The target is an inositol monophosphatase 2-like protein from Schizophora, and the stretch used here may be only one domain of it. Enzymes of this family release free inositol from inositol monophosphate.

Target sequence: MTYNYTEKELKTYYDVALEQVNKCGQIFMEGYRKSKLDAKVKDAYWDFVTVYDVQIEQTLCQSLKAAFPESIFIGEEETSSTKNKMKLTDAPTWILDPIDGTTNFMHKLPFSAISLALTINKQLVMGVVYNPAANELYSAWKANGAYLNGQRIHVSGARKVCNTK

The binder is a small helical protein of 82 residues.

Starting binder: MDIKEAQKEVTDLAYDFAISMLKDEELTKEEKEELRKKIEEGVKKIFKKGYGDIKSIDDLSSKQLIQLLKFVIIALAVEAEN

Co-folded model of the target and the binder:
């Protein structure tokens, strides 16, 4: 472990990432709704998805690099061009799939999302999975739990001890 | 490495990630075992082909890392909803 960070610094990464991913929900939904309207031409449909894919990636890359200049950004297009395993360093590294489940997105199925991970010291320390169509913003960060729409979620044992139902 | 060995390594990575997200002592031993079983079943569905030698997340593609992230977060959330 060669990159030093505090829990407070990790929270800053997390809060900014959540905010920026949430803001991209409008871009996602614009593309999602337009794909319902233009289902006639399959090739044109793929061109629309590609535009929103690129727009989300560019927006997140710009905002995360501006907030965290020391970080490295790996987008889906860069990964596709390399076709190889990631070459992680100890530096904070963002890994983005701007429209995860592109097939579902293009066919208007409900399981598509913006997916963002952060690694530090080659360890996965947080993630955000946002499905704007379902209004589901999942997130988790190291030693602080998982969340749905800002609410702490617990693995069933901790929550279900109540058993009042 | 063969597919079953790769699946075991990916399961270990995903499990370690899932546990690292939780607060200390949030799960009982039995709950940890159940979480691991769910992760193992999901990895078998996702990692059906050999992916070379896998020892760390550094050995995954970015697409594989995103699949692992999504699977782990959903596994944690599904247990919470029930």
């Amino acid at each position: 472990m060669t990159y030093n960070y505090t829990e407070k610094e990790l929270k800053t990464y997390y809060d900014v990432a959540l905010e920026q991913v949430n803001k991209c929900g409008q871009i996602f939904m614009e593309g999602y709704r337009k794909s319902k309207l233009d289902a006639k031409v399959k090739d044109a449909y793929w061109d629309f998805v590609t535009v929103y894919d690129v727009q989300i990636e560019q927006t997140l890359c710009q905002s995360l690099k501006a907030a965290f200049p020391e970080s490295i950004f790996i987008g889906e297009e860069e990964t596709s061009s390399t076709k190889n395993k990631m070459k992680l360093t100890d530096a904070p590294t963002w890994i983005l799939d701007p429209i995860d489940g592109t097939t579902n997105f293009m066919h208007k199925l409900p399981f598509s999302a913006i997916s963002l991970a952060l690694t530090i010291n080659k360890q996965l320390v947080m993630g955000v999975v946002y499905n704007p169509a379902a209004n589901e913003l999942y997130s988790a960060w190291k030693a602080n739990g998982a969340y749905l729409n800002g609410q702490r979620i617990h693995v069933s044992g901790a929550r279900k001890v109540c058993n009042t139902k | 490495m063969d597919i079953k060995e790769a699946q075991k390594e990916v399961t270990d990575l995903a499990y370690d990630f899932a546990i690292s997200m939780l607060k200390d002592e949030e799960l009982t031993k039995e709950e940890k075992e159940e979480l691991r079983k769910k992760i193992e079943e999901g990895v078998k569905k996702i990692f059906k082909k050999g992916y070379g030698d896998i020892k760390s997340i550094d050995d995954l593609s970015s697409k594989q890392l995103i699949q692992l992230l999504k699977f782990v977060i959903i596994a944690l959330a599904v247990e919470a909803e029930n």

The binding site is mostly the face of a β-sheet. Target residues I95, L116, A117, L124 to V129 and Y138 to W141 give it a largely greasy floor. Charged residues sit around it: K85 and K122 in loops on one side, D100 near the middle, and R152 on the way to a short stretch ending at G157.

The binder covered this face with two helices and a loop. On helix 1, F17 packed on L124, while M21 sat among V125, A140, W141 and K142. The loop from I57 to L60 met the target's K85 to L88 strip, with D58 and D59 paired to K122 and K85. Helix 3 ran from S62 to A80 across the sheet, with L65, I66, L69 and I73 facing down and K70 paired to D100.

Structures and outcomes alike came from a structure prediction model; nobody measured binding. Each variant below was built on the best design up to that point, called the current lead.

## Variant 1: L60M/K70H

The binder was changed by L60M/K70H, and what followed for predicted binding was a large impairment. The current lead stayed the starting design. In the loop, M60 kept the backbone hydrogen bond that L60 had made with the target's M86. On helix 3, K70 had packed on V129 and formed a salt bridge with D100; H70 kept only V129. Histidine is mostly uncharged at neutral pH, so it probably answered D100 less well than lysine, though the two mutations were not separated.

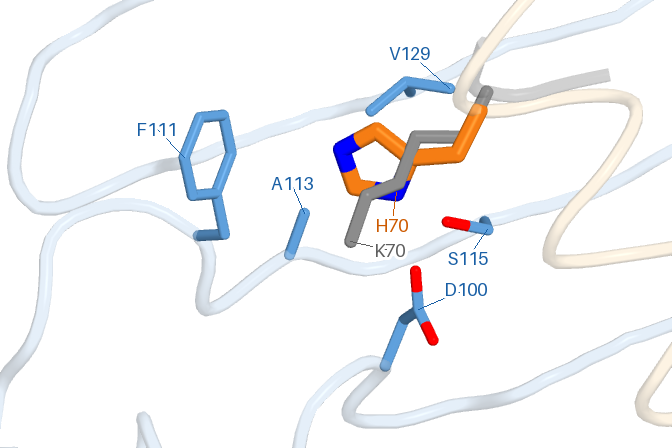
Close-up of K70H, with the old side chain in gray, the new one in orange and target residues D100, F111, A113, S115 and V129 in blue. Each close-up shows one of several predicted models, with close polar atoms joined by dashes; the text goes by what most predictions agree on, which may be fewer bonds.

## Variant 2: F17M/K23W

The sequence containing F17M/K23W was predicted to bind the target much more loosely, so the starting design remained the lead. M17 still packed on L124 from helix 1. In the next loop, W23 stayed against N144, as K23 had, and its side chain added a hydrogen bond to the backbone of A143. Farther away, L69 lost V129. These contacts do not explain so large a drop.

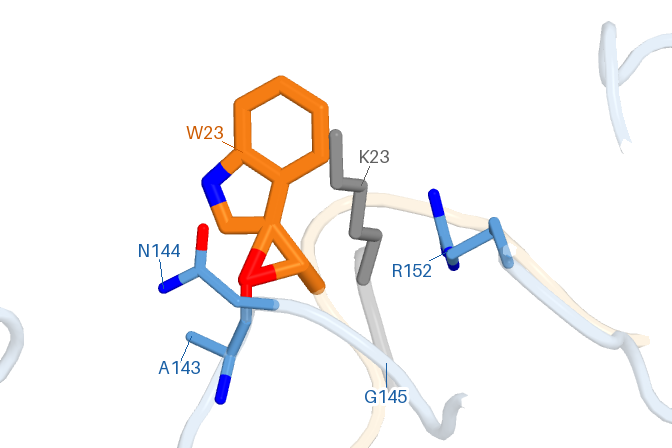
Close-up of K23W, with target residues A143, N144, G145 and R152.

## Variant 3: D58Y/I73Y

The complex formed by the target and the binder bearing D58Y/I73Y was modelled as likely much looser than with the current lead, which did not change. Before, D58 in the loop paired with K122, and I73 on helix 3 packed on G127 and Y138. Afterwards the model could not place the binder reliably, so the new contacts cannot be read. Tyrosine is bulkier than isoleucine and may have fitted poorly against the sheet, but D58Y also removed a charge facing K122.

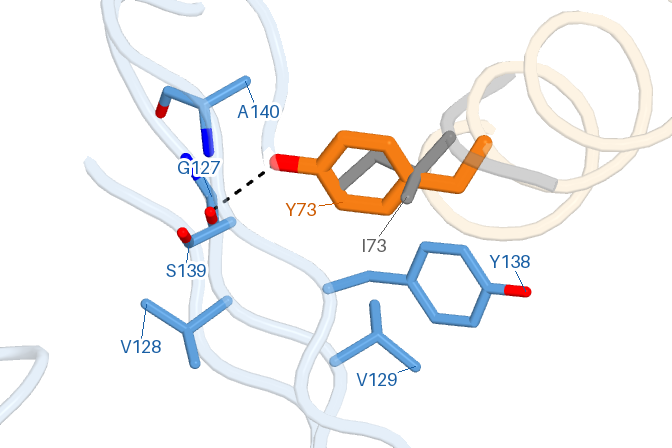
Close-up of I73Y, with target residues G127, V128, V129, Y138, S139 and A140.

## Variant 4: I73Y/E81I

A note on I73Y/E81I: predicted binding went down, and by a lot. The starting design was kept. I73Y returned, this time with a mutation near the end of helix 3, where E81 had only grazed the target's L148. Once more the model settled on no trustworthy placement. Tyrosine's size at 73 is again a plausible cause, since E81 had contributed so little contact, but the pairing leaves this unproven.

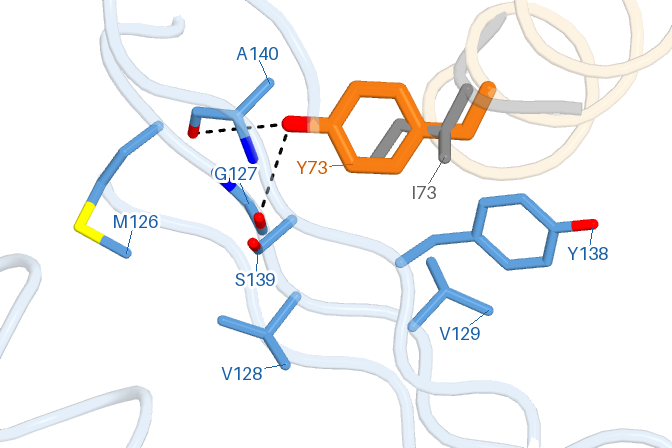
Close-up of I73Y, with target residues M126, G127, V128, V129, Y138, S139 and A140.

## Variant 5: D58I/S61D

For the mutations D58I/S61D, the predicted affinity flag read down, strongly, and the lead stayed put. D58 had held a salt bridge with K122; I58 kept no lasting contact. S61 had lain lightly against N84, K85 and M86, and D61 lost even that. The neighboring links from D59 to K85 and from L60 to M86 also vanished, while I66 gained L116 and A117. Isoleucine cannot offer K122 a negative charge, which may be part of the loss.

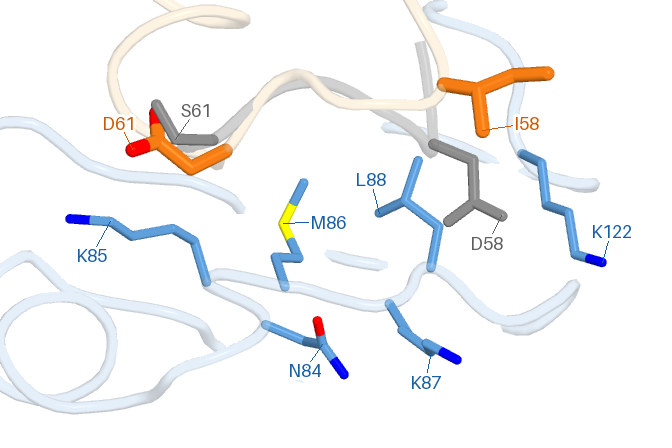
Close-up of D58I and S61D, with target residues N84, K85, M86, K87, L88 and K122.

## Variant 6: L76W/A80V

The binder was changed by L76W/A80V, with a large predicted impairment as the result. The starting design still led. Both residues lie late on helix 3. W76 kept A146 and added V155, both by packing and through a backbone hydrogen bond. V80 lost the contacts A80 had made with I153 and H154. M21 also lost V125, and L69 lost V129. The added bulk may have disturbed the packing around it, but neither mutation can be blamed alone.

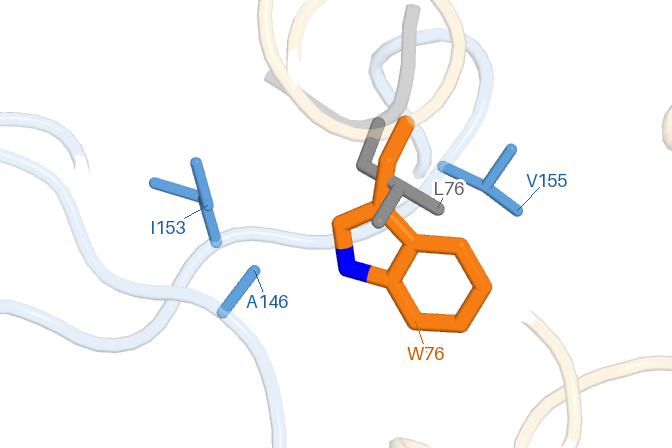
Close-up of L76W, with target residues A146, I153 and V155.

## Variant 7: S62A/I73L

The sequence containing S62A/I73L was predicted to bind the target more tightly, and it became the current lead. At the start of helix 3, A62 kept the same neighbors as S62, T79 and M86. In mid-helix, I73 had touched G127 and Y138; L73 reached V128, V129, Y138 and S139. Leucine stays greasy, as this part of the sheet seems to prefer, and its broader contact is a likely source of the gain. S62A may have helped too.

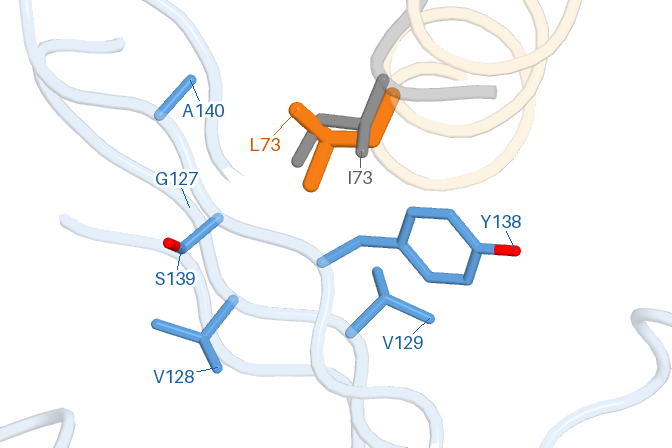
Close-up of I73L, with target residues G127, V128, V129, Y138, S139 and A140.

## Variant 8: M21E/D58A

The complex formed by the target and the binder bearing M21E/D58A was predicted to be looser than with the current lead, so S62A/I73L stayed in front. M21 had packed on V125, A140, W141 and K142. E21 lost V125 and W141, though its side chain gained hydrogen bonds to the backbone of A143 and G145. A58 packed on K122 but gave up the side-chain hydrogen bond D58 had made to the backbone of L88. A charged glutamate probably suited the greasy surroundings of position 21 less well than methionine.

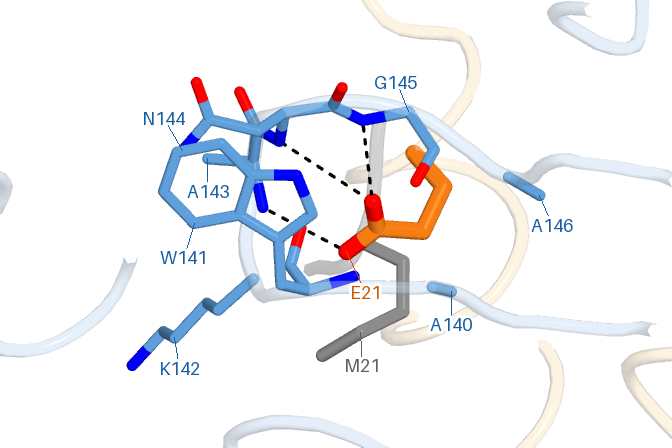
Close-up of M21E, with target residues A140, W141, K142, A143, N144, G145 and A146.

## Variant 9: M21I/L60A

A note on M21I/L60A: predicted binding went down by a large step, and the lead was unchanged. I21 held A140 and picked up G145 and A146, but lost V125, W141, K142 and its backbone hydrogen bonds. A60 lost the backbone link to M86. The whole binder shifted: F17 gained V125 and M126, while D59 lost K85 and L27 lost V155. With so much moving at once, the contacts cannot say which mutation mattered more.

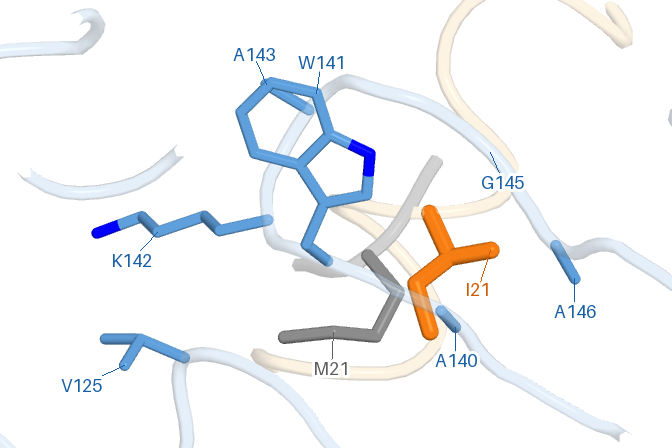
Close-up of M21I, with target residues V125, A140, W141, K142, A143, G145 and A146.

## Variant 10: M21V/L65M

For M21V/L65M, the predicted affinity flag read flat: about the same as the current lead, which was retained. V21 packed on A140, G145 and A146, much as I21 had, but kept a backbone hydrogen bond with G145. M65 kept all of L65's neighbors, M86, I95 and L124. F17 gained V125 and M126, while L73 lost Y138. Valine is smaller than methionine but still greasy, which may be why the swap was tolerated.

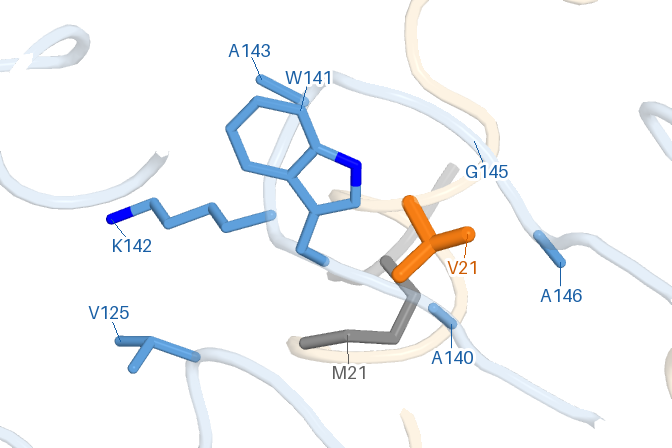
Close-up of M21V, with target residues V125, A140, W141, K142, A143, G145 and A146.

## Variant 11: D58L/L73N

The binder was changed by D58L/L73N, and a large predicted impairment followed. The lead stayed as it was. D58 had bonded to the backbone of L88, and L73 had packed on V128, V129, Y138 and S139. The model gave no dependable placement for the changed binder, so its contacts are unknown. Asparagine is polar and probably a poor match for the greasy strand under position 73, though D58L may share the blame.

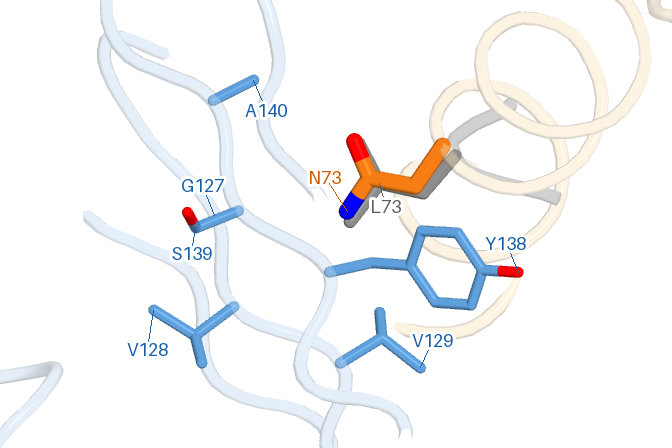
Close-up of L73N, with target residues G127, V128, V129, Y138, S139 and A140.

## Variant 12: E26G/A80V

The sequence containing E26G/A80V was predicted to bind the target more loosely, and the lead held. E26, in the loop after helix 1, had formed a salt bridge with R152. G26 has no side chain to do so, but neighboring E25 took over that pairing. On helix 3, V80 lost the contact A80 had made with I153. With the charge pairing replaced, the lost packing at 80 may matter more, but this variant cannot separate them.

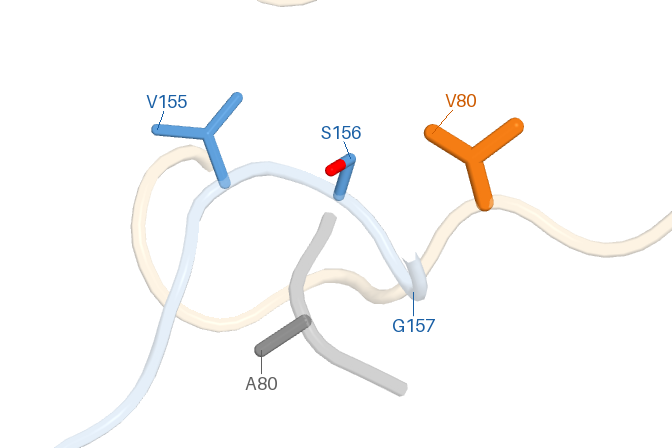
Close-up of A80V, the old binder laid onto the new pose, with target residues V155, S156 and G157.

## Variant 13: L60Y/E79I

The complex formed by the target and the binder bearing L60Y/E79I was likely much looser than with the current lead, according to the model. The lead was kept. Y60 only skimmed M86, without L60's backbone hydrogen bond. I79 still packed on V155, as E79 had. The binder shifted, and M21 lost V125, W141 and K142. Tyrosine's bulk in the loop may have forced the move, though E79I was not tested apart from it.

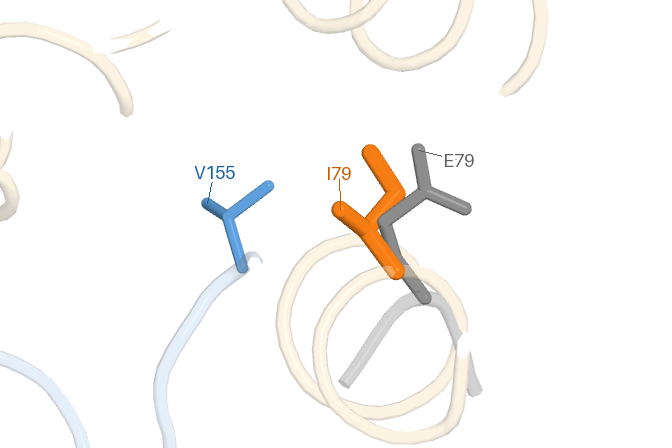
Close-up of E79I, with target residue V155.

## Variant 14: M21V/S61T

A note on M21V/S61T: predicted binding stayed put, and the current lead carried on. V21 repeated its earlier pattern, packing on A140, G145 and A146 with a backbone hydrogen bond to G145. T61 settled against T82, K83 and N84, where S61 had made only light contact. F17 again gained V125 and M126. These new contacts may have offset M21's lost ones.

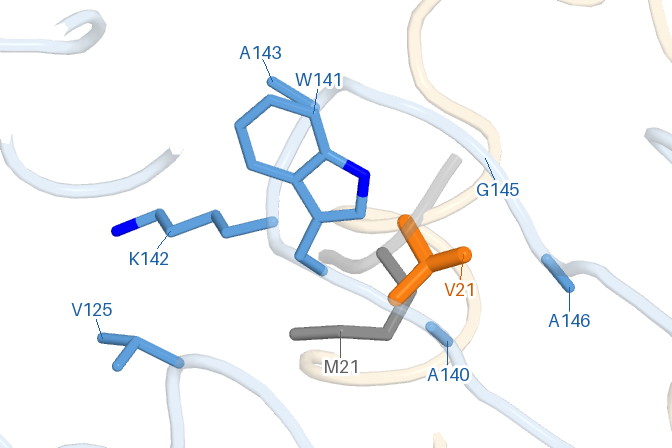
Close-up of M21V, with target residues V125, A140, W141, K142, A143, G145 and A146.

## Variant 15: L22M/L69N

For L22M/L69N, the predicted affinity flag read down, by a wide margin, so the lead did not move. M22 kept L22's contact with V155 on helix 1. On helix 3, L69 had packed on A117, G127 and V129. N69 kept only A117, adding a side-chain hydrogen bond to the backbone of L116. That bond probably did not repay the greasy contact lost, although L22M was present as well.

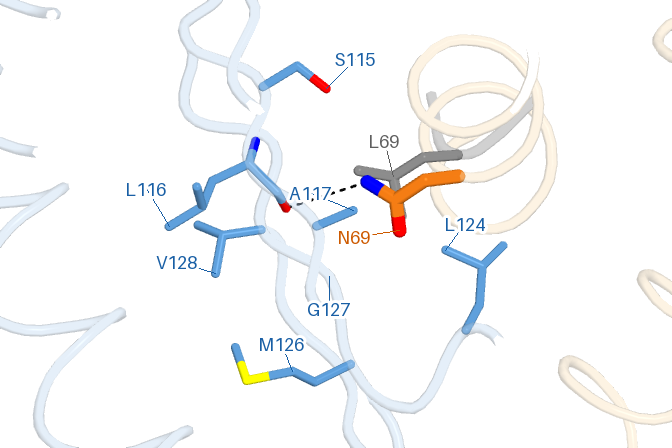
Close-up of L69N, with target residues S115, L116, A117, L124, M126, G127 and V128.

## Variant 16: F71Y/L76I

The binder was changed by F71Y/L76I, and a predicted enhancement followed. This variant became the current lead, carrying S62A and I73L with it. Residue 71 had no lasting contact with the target before or after. I76 grazed A146, I153 and V155 just as L76 had. The gains lay elsewhere: E25 paired with R152, and D58 packed on L88. The contacts at the mutated positions do not explain the improvement.

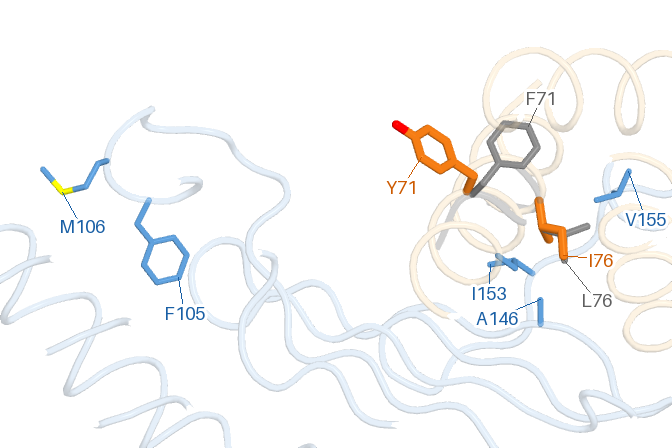
Close-up of F71Y and L76I, with target residues F105, M106, A146, I153 and V155.

## Variant 17: E26G/I74M

The sequence containing E26G/I74M was predicted to bind the target with about the same tightness, so the lead was kept. E26 now only brushed S156, and G26 lost that slight touch. I74 had packed on F111; M74 turned to F105 and Y138 instead. K70 lost S115, and A80 lost I153. Methionine is as greasy as isoleucine, so its new partners may have made up for the old.

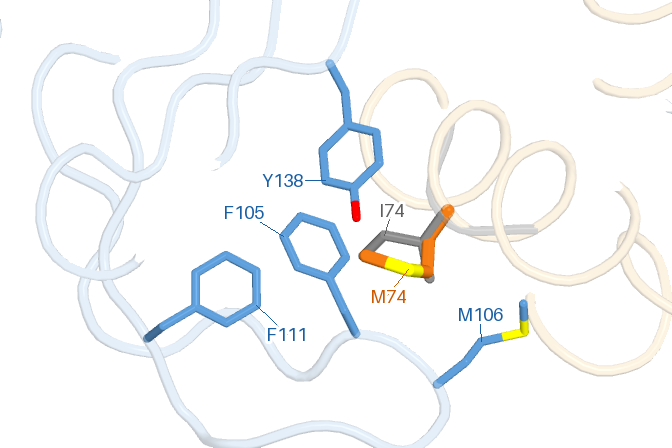
Close-up of I74M, with target residues F105, M106, F111 and Y138.

## Variant 18: M21V/S61T

The complex formed by the target and the binder bearing M21V/S61T, now built on the newer lead, was likely no different in tightness from that lead, which stood. V21 again swapped V125, W141 and K142 for G145 and A146, keeping A140 and the backbone bond with G145. T61 packed on K83. F17 gained V125 and M126, while I57 lost T119, K122 and Q123. Gains and losses appear to have balanced.

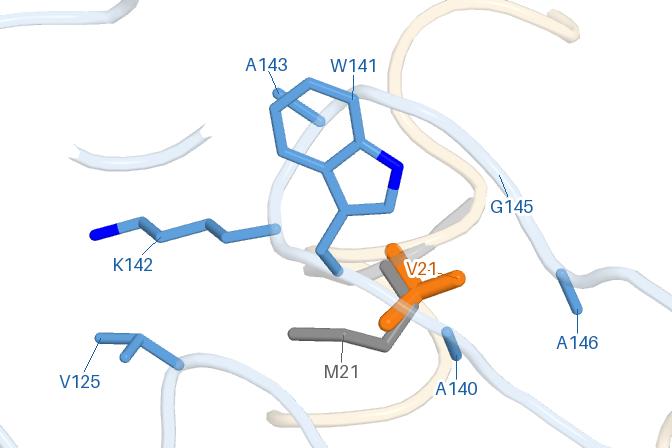
Close-up of M21V, with target residues V125, A140, W141, K142, A143, G145 and A146.

## The best design and what the target wants

The best design was the lead from F71Y/L76I, which differs from the start by S62A, I73L, F71Y and L76I. It was predicted to bind better than the starting binder.

Final binder: MDIKEAQKEVTDLAYDFAISMLKDEELTKEEKEELRKKIEEGVKKIFKKGYGDIKSIDDLSAKQLIQLLKYVLIAIAVEAEN

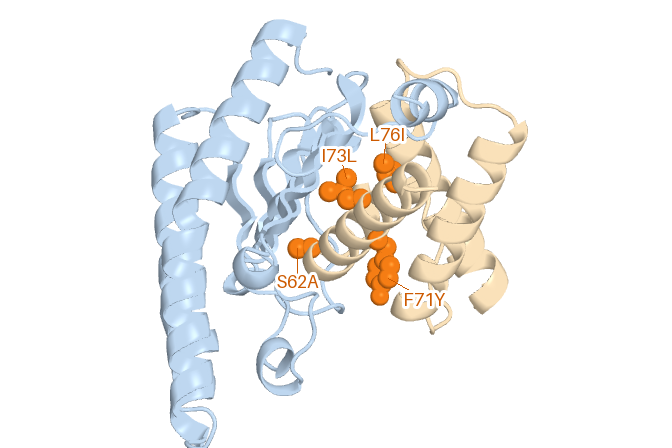
The whole final complex, with the target in pale blue, the binder in pale orange and the side chains that differ from the start as orange spheres.

The predictions favor a greasy helix 3 over the sheet. Position 73 carries much of this: leucine appeared in an improved design, while tyrosine and asparagine appeared only in much weaker ones. Position 69 also seems to want a greasy side chain facing A117, G127 and V129. Methionine was tolerated at 65 and 74. Between them, lysine at 70 suits D100, and histidine is a doubtful substitute.

At position 21, methionine and valine both served. Glutamate and isoleucine came in weaker variants, each with a second mutation that may have contributed.

In the loop, an acidic residue at 58 looks worth keeping near K122 and L88: tyrosine, isoleucine, alanine and leucine all appeared in weaker variants, though never alone. At 60, the backbone bond to M86 looks valuable. Alanine and tyrosine lost it; methionine kept it, in a variant that was weaker perhaps for other reasons.

Near the end of helix 3, the predictions favor leucine or isoleucine at 76 over bulky tryptophan, and small alanine at 80 over valine, again with partners clouding the case. An acidic residue near R152 looks useful, but E25 can fill that role, and losing E26 was not always costly. Above all, avoid polar or oversized side chains over the greasy sheet, and avoid giving up charges that already face an opposite partner.